# Designing a minibinder against a Rhodospirillales thioesterase

The target is a thioesterase from Rhodospirillales, or possibly one domain of it. The site lies near its N-terminus, where helices and loops present a mixture of hydrophobic and charged side chains.

Target sequence: MNATSADILPLSKVINILRDEDRLTDINGLVPYADFLGVVSAFEGGELVSRLPFREDMIGNYTTRIFHGGVLGALMEQAAYVHLLHDLKRLRLPKVINISINYLRPVVPEDVLAGCITVRQGARIANVRVRSWQTSWNEPVGTADVHFLLPKIRK

The binder has 89 residues and meets this site with a β-sheet.

Starting design: DDDDRWMRVRVFPSVIDDDDDGGDLVTVRVISVLWALDADGKLVQYYFHNVVKVKKTPSSSSSSSKVAKFKLKLKTPFGDVDVDVELDV

Backbone model:
Amino acid sequence: MNATSADILPLSKVINILRDEDRLTDINGLVPYADFLGVVSAFEGGELVSRLPFREDMIGNYTTRIFHGGVLGALMEQAAYVHLLHDLKRLRLPKVINISINYLRPVVPEDVLAGCITVRQGARIANVRVRSWQTSWNEPVGTADVHFLLPKIRK
Amino acid sequence: DDDDRWMRVRVFPSVIDDDDDGGDLVTVRVISVLWALDADGKLVQYYFHNVVKVKKTPSSSSSSSKVAKFKLKLKTPFGDVDVDVELDV
């Protein structure tokens, strides 16, 4: 059978399709900065985990071989965004309004993992806390608190 | 130099219906995103949605597994883009 012509859709409708098919983690490939970074999200033991596979171009200091400072922040912001999309009962496209980051350990040339909890989900504001680690959950490389604006639900 | 517009396409297929009772057909939803630079050098993106019913074929790597394999033509503001799609079914 020949393929039909494509419908061009807004991102919000694409995200609804992904949500209905339990594929929200695919959004990492639909957003240019997350796709460029190579962020991959998957469920591990019922928890959503985001992974940043190591690449040599992520090194910010050649002598010490630690990551560019912005790379960890970008991972944690994306992890929080995907996590919140899964947590929301109805589709609303969150908009980041603030991110507060604690850098706890140098990020070495290995994959970085990030996990999240939703601290608060109010009518217009959501707060997601992120922990990032490499070898051990108990030795995080960073944490973040991310605040999102949730648009009003209208008909 | 002639037509060197930067474009990138990513393709995300999934099976949304598979015939029961040994049927040959599978329905595949394809989400595609095109990233491009417009005439002003601004990054633009377009999301495409296709639903295609196609015949399953044997996998080249295993006789016991099947794939859905087909082509799409995306009609974009920058011209038509051909996309090959293959996924395990």

All structures and binding outcomes here are computed predictions, not measurements. Each design is made from the best design so far and compared with it.

1. The first design carries W35→R and N50→Y. On binder strand 2, W35 covers target G29, L30, P32 and D35; on strand 3, N50 touches target A6. With both substitutions, predicted binding is neither tighter nor weaker, so the starting design stays. R35 forms a salt bridge with target D35 and a hydrogen bond to the target's G29 backbone, which may offset the lost aromatic packing.

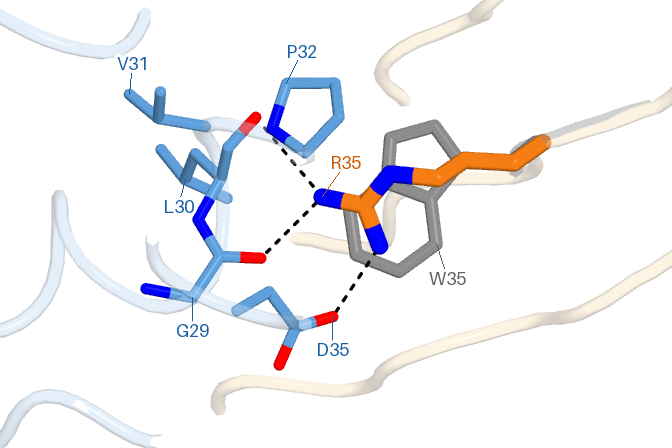
W35→R beside target G29, P32 and D35, with the old side chain gray, the new one orange and target residues blue. Only one of the repeated predictions is pictured each time, with dashes for its possible hydrogen bonds; only those that persist from model to model count as bonds in the text.

2. Next come S14→V, Q45→M, H49→V and N50→H. S14, on strand 1, hydrogen-bonds to target R23. Along strand 3, Q45 touches target P32, N50 touches target A6, and H49 lies against target L9 and I17 while pairing its backbone with target D7. The variant ties on predicted affinity and is set aside. Both hydrogen bonds go but most packing remains, suggesting that neither bond is essential.

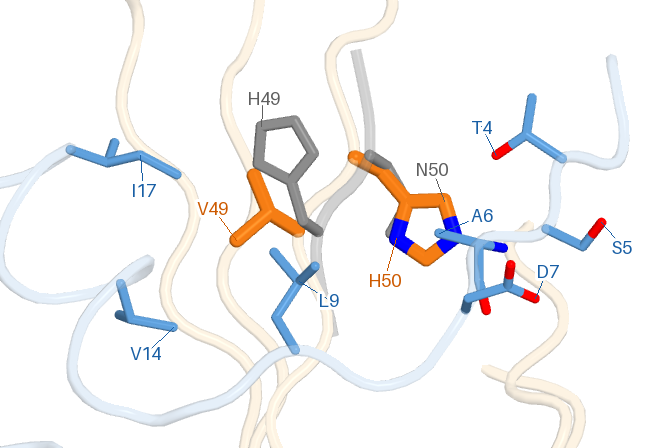
H49→V and N50→H near target T4, A6, D7, L9 and I17.

3. This design combines F12→M, Q45→F, H49→V and L72→F. F12, on strand 1, rests on target G29 and L30; Q45 and H49 sit as before, and L72 only grazes target A3. The modelled interface is likely as good as before, and nothing is kept. M12 covers the same patch and reaches target D26, so another sizeable hydrophobic side chain seems tolerable there.

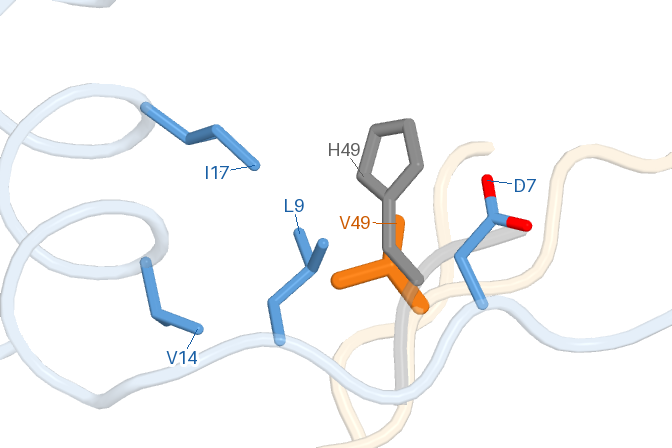
H49→V among target D7, L9, V14 and I17.

4. Now R29→E and I31→L accompany the peripheral L72→F. On strand 2, R29 forms a salt bridge with target E21, and I31 sits against target I17 and L30. Predicted binding becomes weaker, and the design is dropped. No reliable pose emerges, but a glutamate facing target E21 would plausibly turn attraction into repulsion.

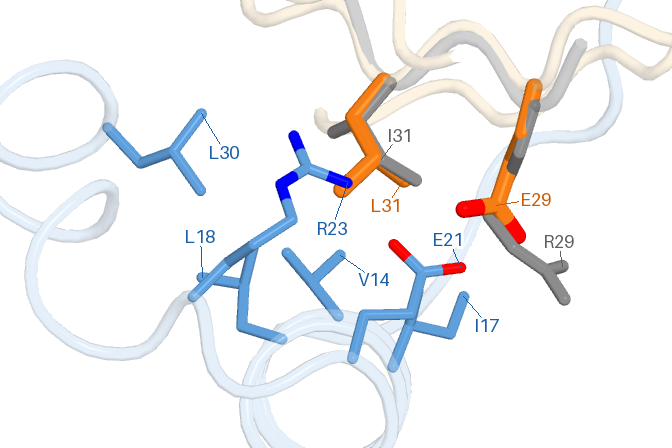
I31→L and R29→E near target I17, E21, R23 and L30.

5. The substitutions are F12→E, I31→W, Y46→Q and L74→F. F12 and I31 both touch target L30, while Y46 and L74 merely brush target I8 and A6, respectively. Against the starting design, the variant loses heavily on predicted affinity and is discarded. Its placement is uncertain. Charge at position 12 or bulk at 31 could spoil the packing around target L30.

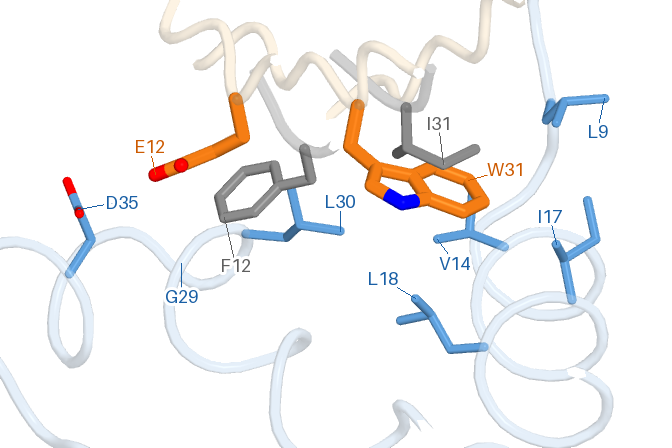
I31→W and F12→E near target I17, G29 and L30.

6. Here W35→Y comes with V52→R and K55→P. W35 spans the patch around target P32; the other two make no lasting contact. The modelled interface is likely better, and this becomes the best design so far. Y35 still touches target P32 and hydrogen-bonds to the target backbone at G29 and V31, while R52 bonds to the backbone of target N2. Tyrosine may suit this patch by offering both a ring and a hydroxyl, though its effect is not isolated.

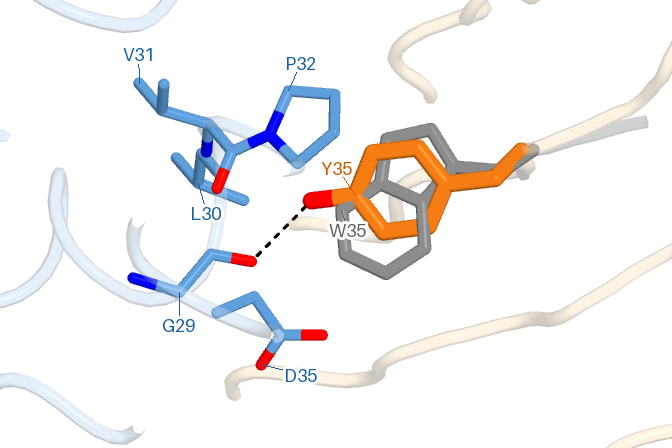
W35→Y beside target G29, V31, P32 and D35.

7. Q45→T and N50→A shorten two strand 3 residues, one touching target P32, the other skimming target T4 to A6. Once they are introduced, predicted binding hardly changes, and neither is kept. A50 settles against target A6 while T45 largely withdraws from target P32, so small gains and losses may cancel.

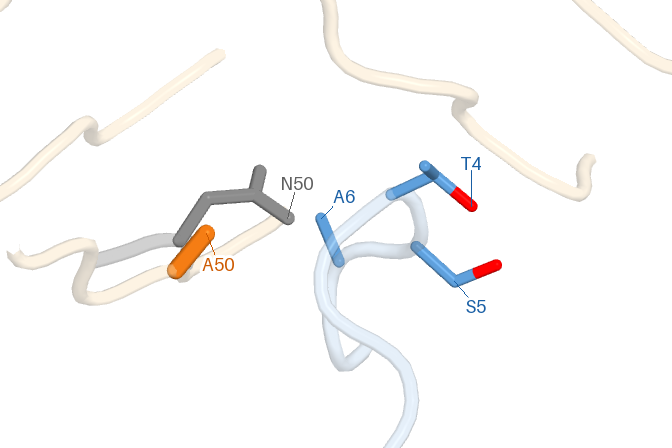
N50→A beside target T4, S5 and A6.

8. This design has Y47→R, F48→Y and R52→Y, all on strand 3. Y47 pairs its backbone with target L9, nestles against target L11, V14 and L30, and hydrogen-bonds to that last residue's backbone. F48 touches target I8, and R52 target N2. The variant loses by a wide margin on predicted affinity and is dropped. R47 keeps the backbone pairing but loses the bond to target L30, and Y52 loses the bond to target N2. A charge among hydrophobic side chains is a likely cost.

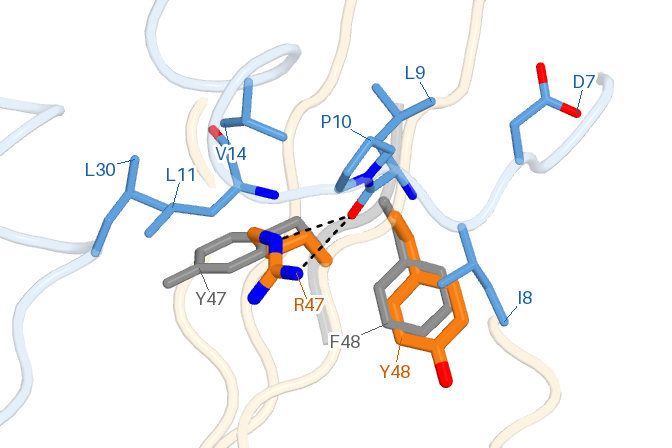
Y47→R and F48→Y near target I8, L9, L11, V14 and L30.

9. Next are I16→F, V33→I and Y47→V. I16 grazes target E21, while V33 and Y47 both touch target L30. The modelled interface is likely far worse, so nothing carries forward. There is no dependable pose to inspect, but valine has neither tyrosine's reach nor its hydroxyl, and a larger residue at 33 might add crowding.

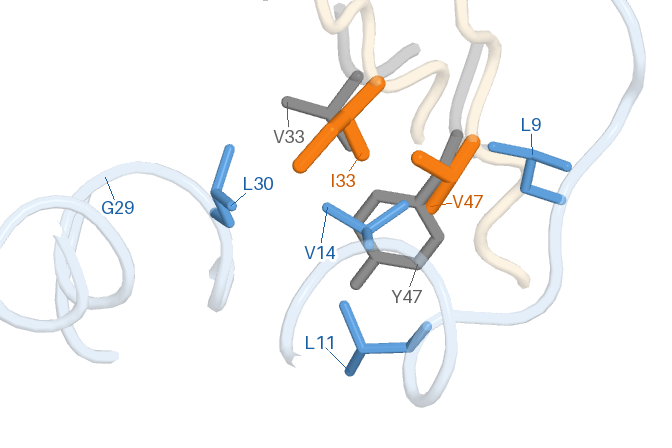
Y47→V and V33→I near target L11, V14, G29 and L30.

10. V33→A and H49→S trim the side chain on target L30 and the one on target L9 and I17. With these, the binder is predicted to bind more tightly, and both are carried forward. The new residues only skim the target, and the backbone bond to target D7 disappears. The contacts do not explain the gain.

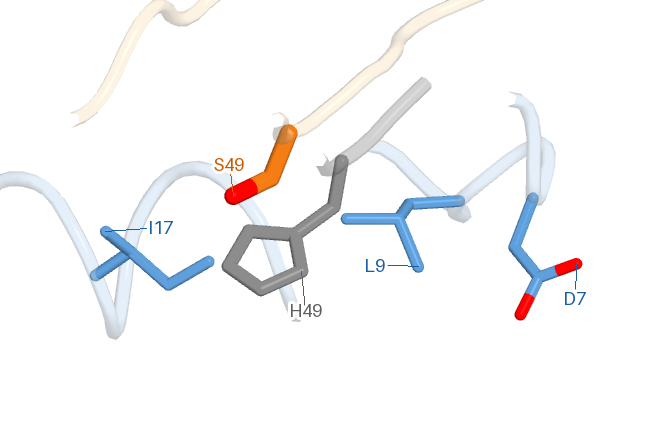
H49→S beside target D7, L9 and I17.

11. L43→I, Y46→E and Y47→M alter strand 3, where L43 touches target P32, Y46 now touches target I8, and Y47 meets target L11, V14 and L30. The variant falls far behind on predicted affinity and is discarded. M47 keeps those neighbours but cannot donate the hydrogen bond to target L30, and the other two positions lose most or all of their packing. Any of these losses could contribute.

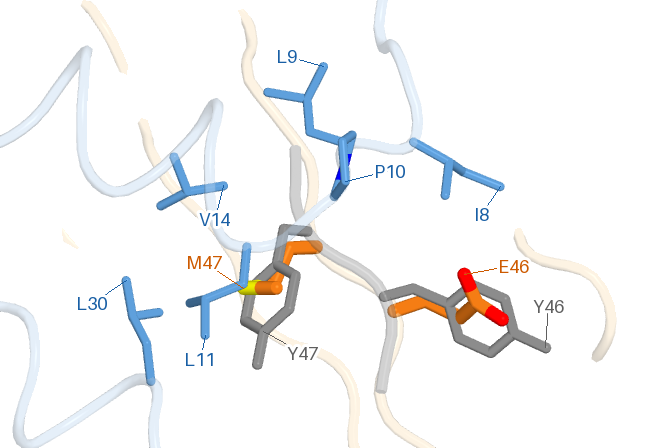
Y47→M and Y46→E near target I8, L11, V14 and L30.

12. This design joins I16→V, Y47→P, N50→V and P55→E. I16 now rests on target E21 and Y47 pairs with target L9; N50 and P55 make little or no contact. The computed interface is likely much worse, and the design is dropped. Its pose is unresolved, but proline lacks an amide hydrogen and distorts strands, so it could disrupt that pairing as well as removing the ring.

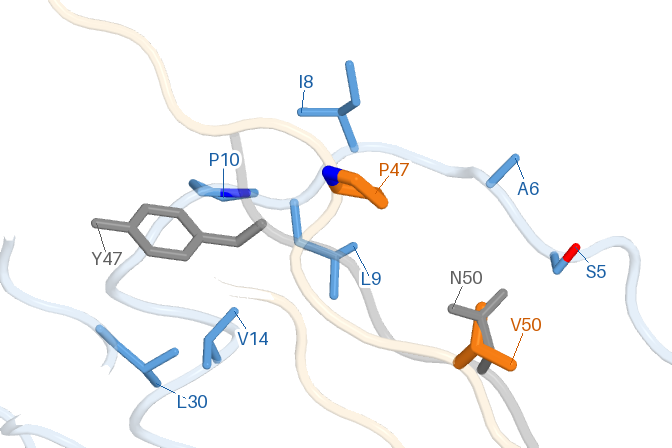
Y47→P and N50→V, laid onto the earlier design's pose, near target A6, L9 and L30.

13. F12→K, I16→V and Y47→R replace two rings bordering target L30 and the isoleucine against target E21. Predicted binding becomes far weaker, and none is kept. The binder cannot be placed reliably, but two positive charges probably suit this hydrophobic surface poorly.

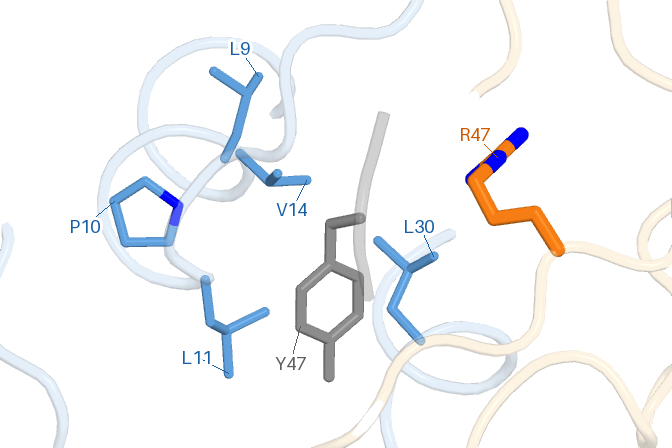
Y47→R, laid onto the earlier design's pose, near target L9, L11, V14 and L30.

14. The substitutions are S14→K, A39→K, Q45→T and D88→P. S14 touches target R23 and Q45 target P32; the others have no persistent contact. The variant wins on predicted affinity and becomes the best design so far. K14 still lies against target R23, without a salt bridge of its own. Elsewhere, R29 gains a backbone hydrogen bond with target R23, and Y35 bonds to target D35 and touches target F36. A subtle reseating may be responsible, but no single substitution can take the credit.

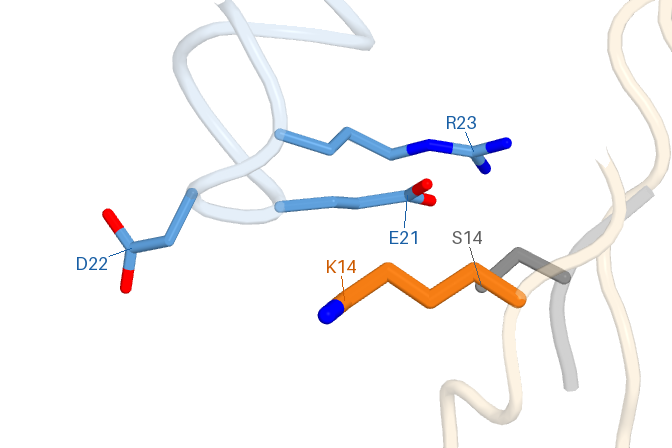
S14→K beside target E21, D22 and R23.

15. I16→V and F48→D change one residue on target E21 and another on target D7 and I8. The modelled interface is likely worse, so neither stays. V16 keeps its contact, whereas D48 only brushes target L9, and binder P77 also leaves target I8. Uncovering that isoleucine is a plausible cause.

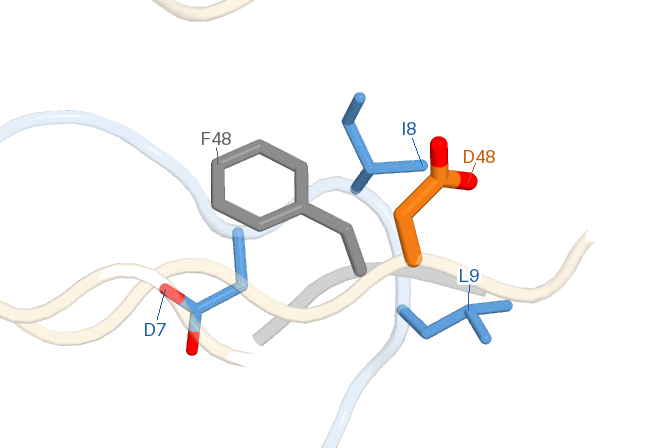
F48→D beside target D7, I8 and L9.

16. Here F12→I, K14→E and Y47→F come together. F12 covers target D26, G29 and L30, K14 touches target R23, and Y47 bonds to the backbone of target L30. Once they are introduced, predicted binding is much weaker, and the design is dropped. Packing at these positions survives, but F47 lacks the hydroxyl and E14 sits near the like charge of target D26. Both the missing bond and the repulsion may matter.

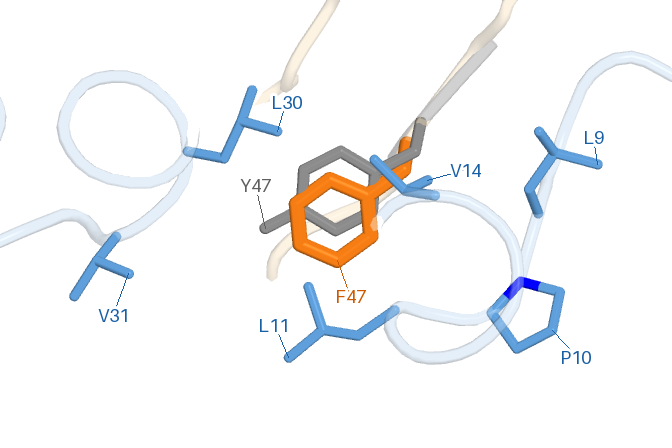
Y47→F among target L9, L11, V14 and L30.

17. This design carries K14→M, I31→E, L43→V and F48→L. I31 contacts target I17 and L30, while K14, L43 and F48 touch target R23, P32 and I8, respectively. The variant loses heavily on predicted affinity and is set aside. Without a trustworthy pose the cause is uncertain, though burying a carboxylate at position 31 is a natural suspect.

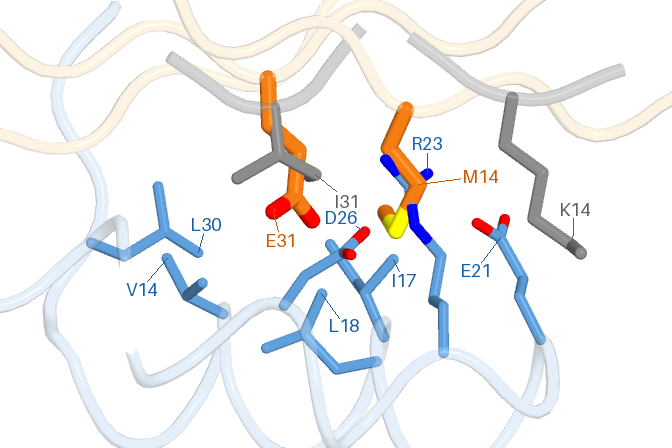
I31→E and K14→M, laid onto the earlier design's pose, near target I17, R23 and L30.

18. R8→N, F12→K and I16→Y all lie on strand 1. R8 grazes target F36, F12 covers target D26, G29 and L30, and I16 meets target E21. The modelled interface is likely far worse, and nothing is kept. No convincing pose is found, as in the other designs with a charge at position 12, which suggests that this position needs to stay hydrophobic.

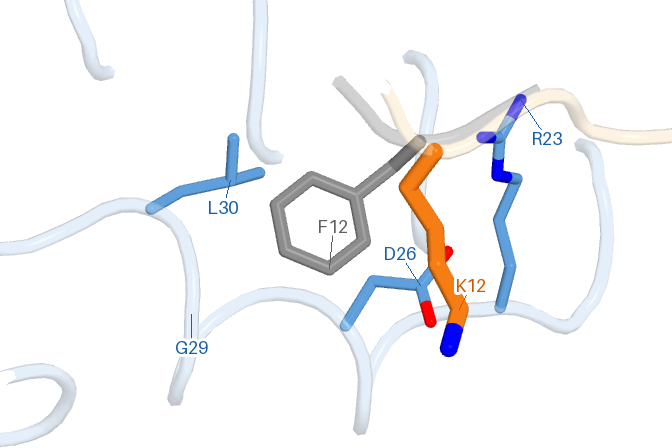
F12→K, laid onto the earlier design's pose, near target R23, D26, G29 and L30.

The overall best is design 14, which has a confidently modelled interface and is predicted to bind far better than the start. It carries S14→K, V33→A, W35→Y, A39→K, Q45→T, H49→S, V52→R, K55→P and D88→P.

Final design: DDDDRWMRVRVFPKVIDDDDDGGDLVTVRVISALYALDKDGKLVTYYFSNVRKVPKTPSSSSSSSKVAKFKLKLKTPFGDVDVDVELPV

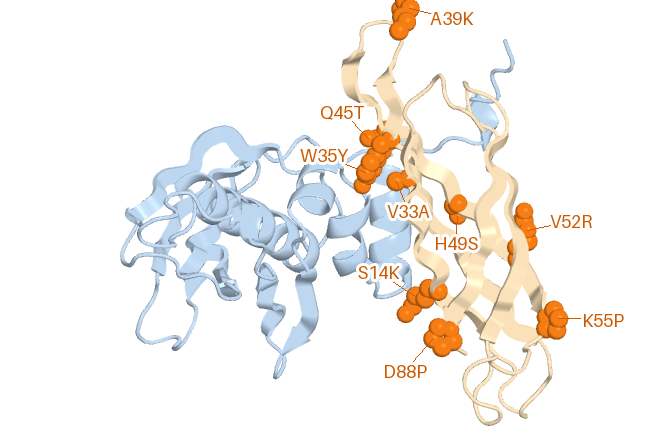
The final complex, with the target pale blue, the binder pale orange and side chains that differ from the start as orange spheres.

The predictions favor a sheet that covers the hydrophobic surface around target L30 and hydrogen-bonds to the nearby backbone. Binder Y47 does both, and every design replacing it fares far worse, even with phenylalanine, although other substitutions always come along. Around it, the favored binder residues are a large hydrophobe at 12 (phenylalanine, perhaps methionine), isoleucine at 31 against target I17 and L30, and phenylalanine at 48 over target I8.

At the rim, the predictions favor tyrosine at binder position 35, with arginines at 10 and 29 facing target D35 and E21. Small residues at binder positions 33 and 49 are favored as a pair, so more contact is not always better. The changes they suggest avoiding in the binder are charge at 12, 31 or 47, acidic residues at 14, 29 or 48, and loss of the ring or hydroxyl of Y47.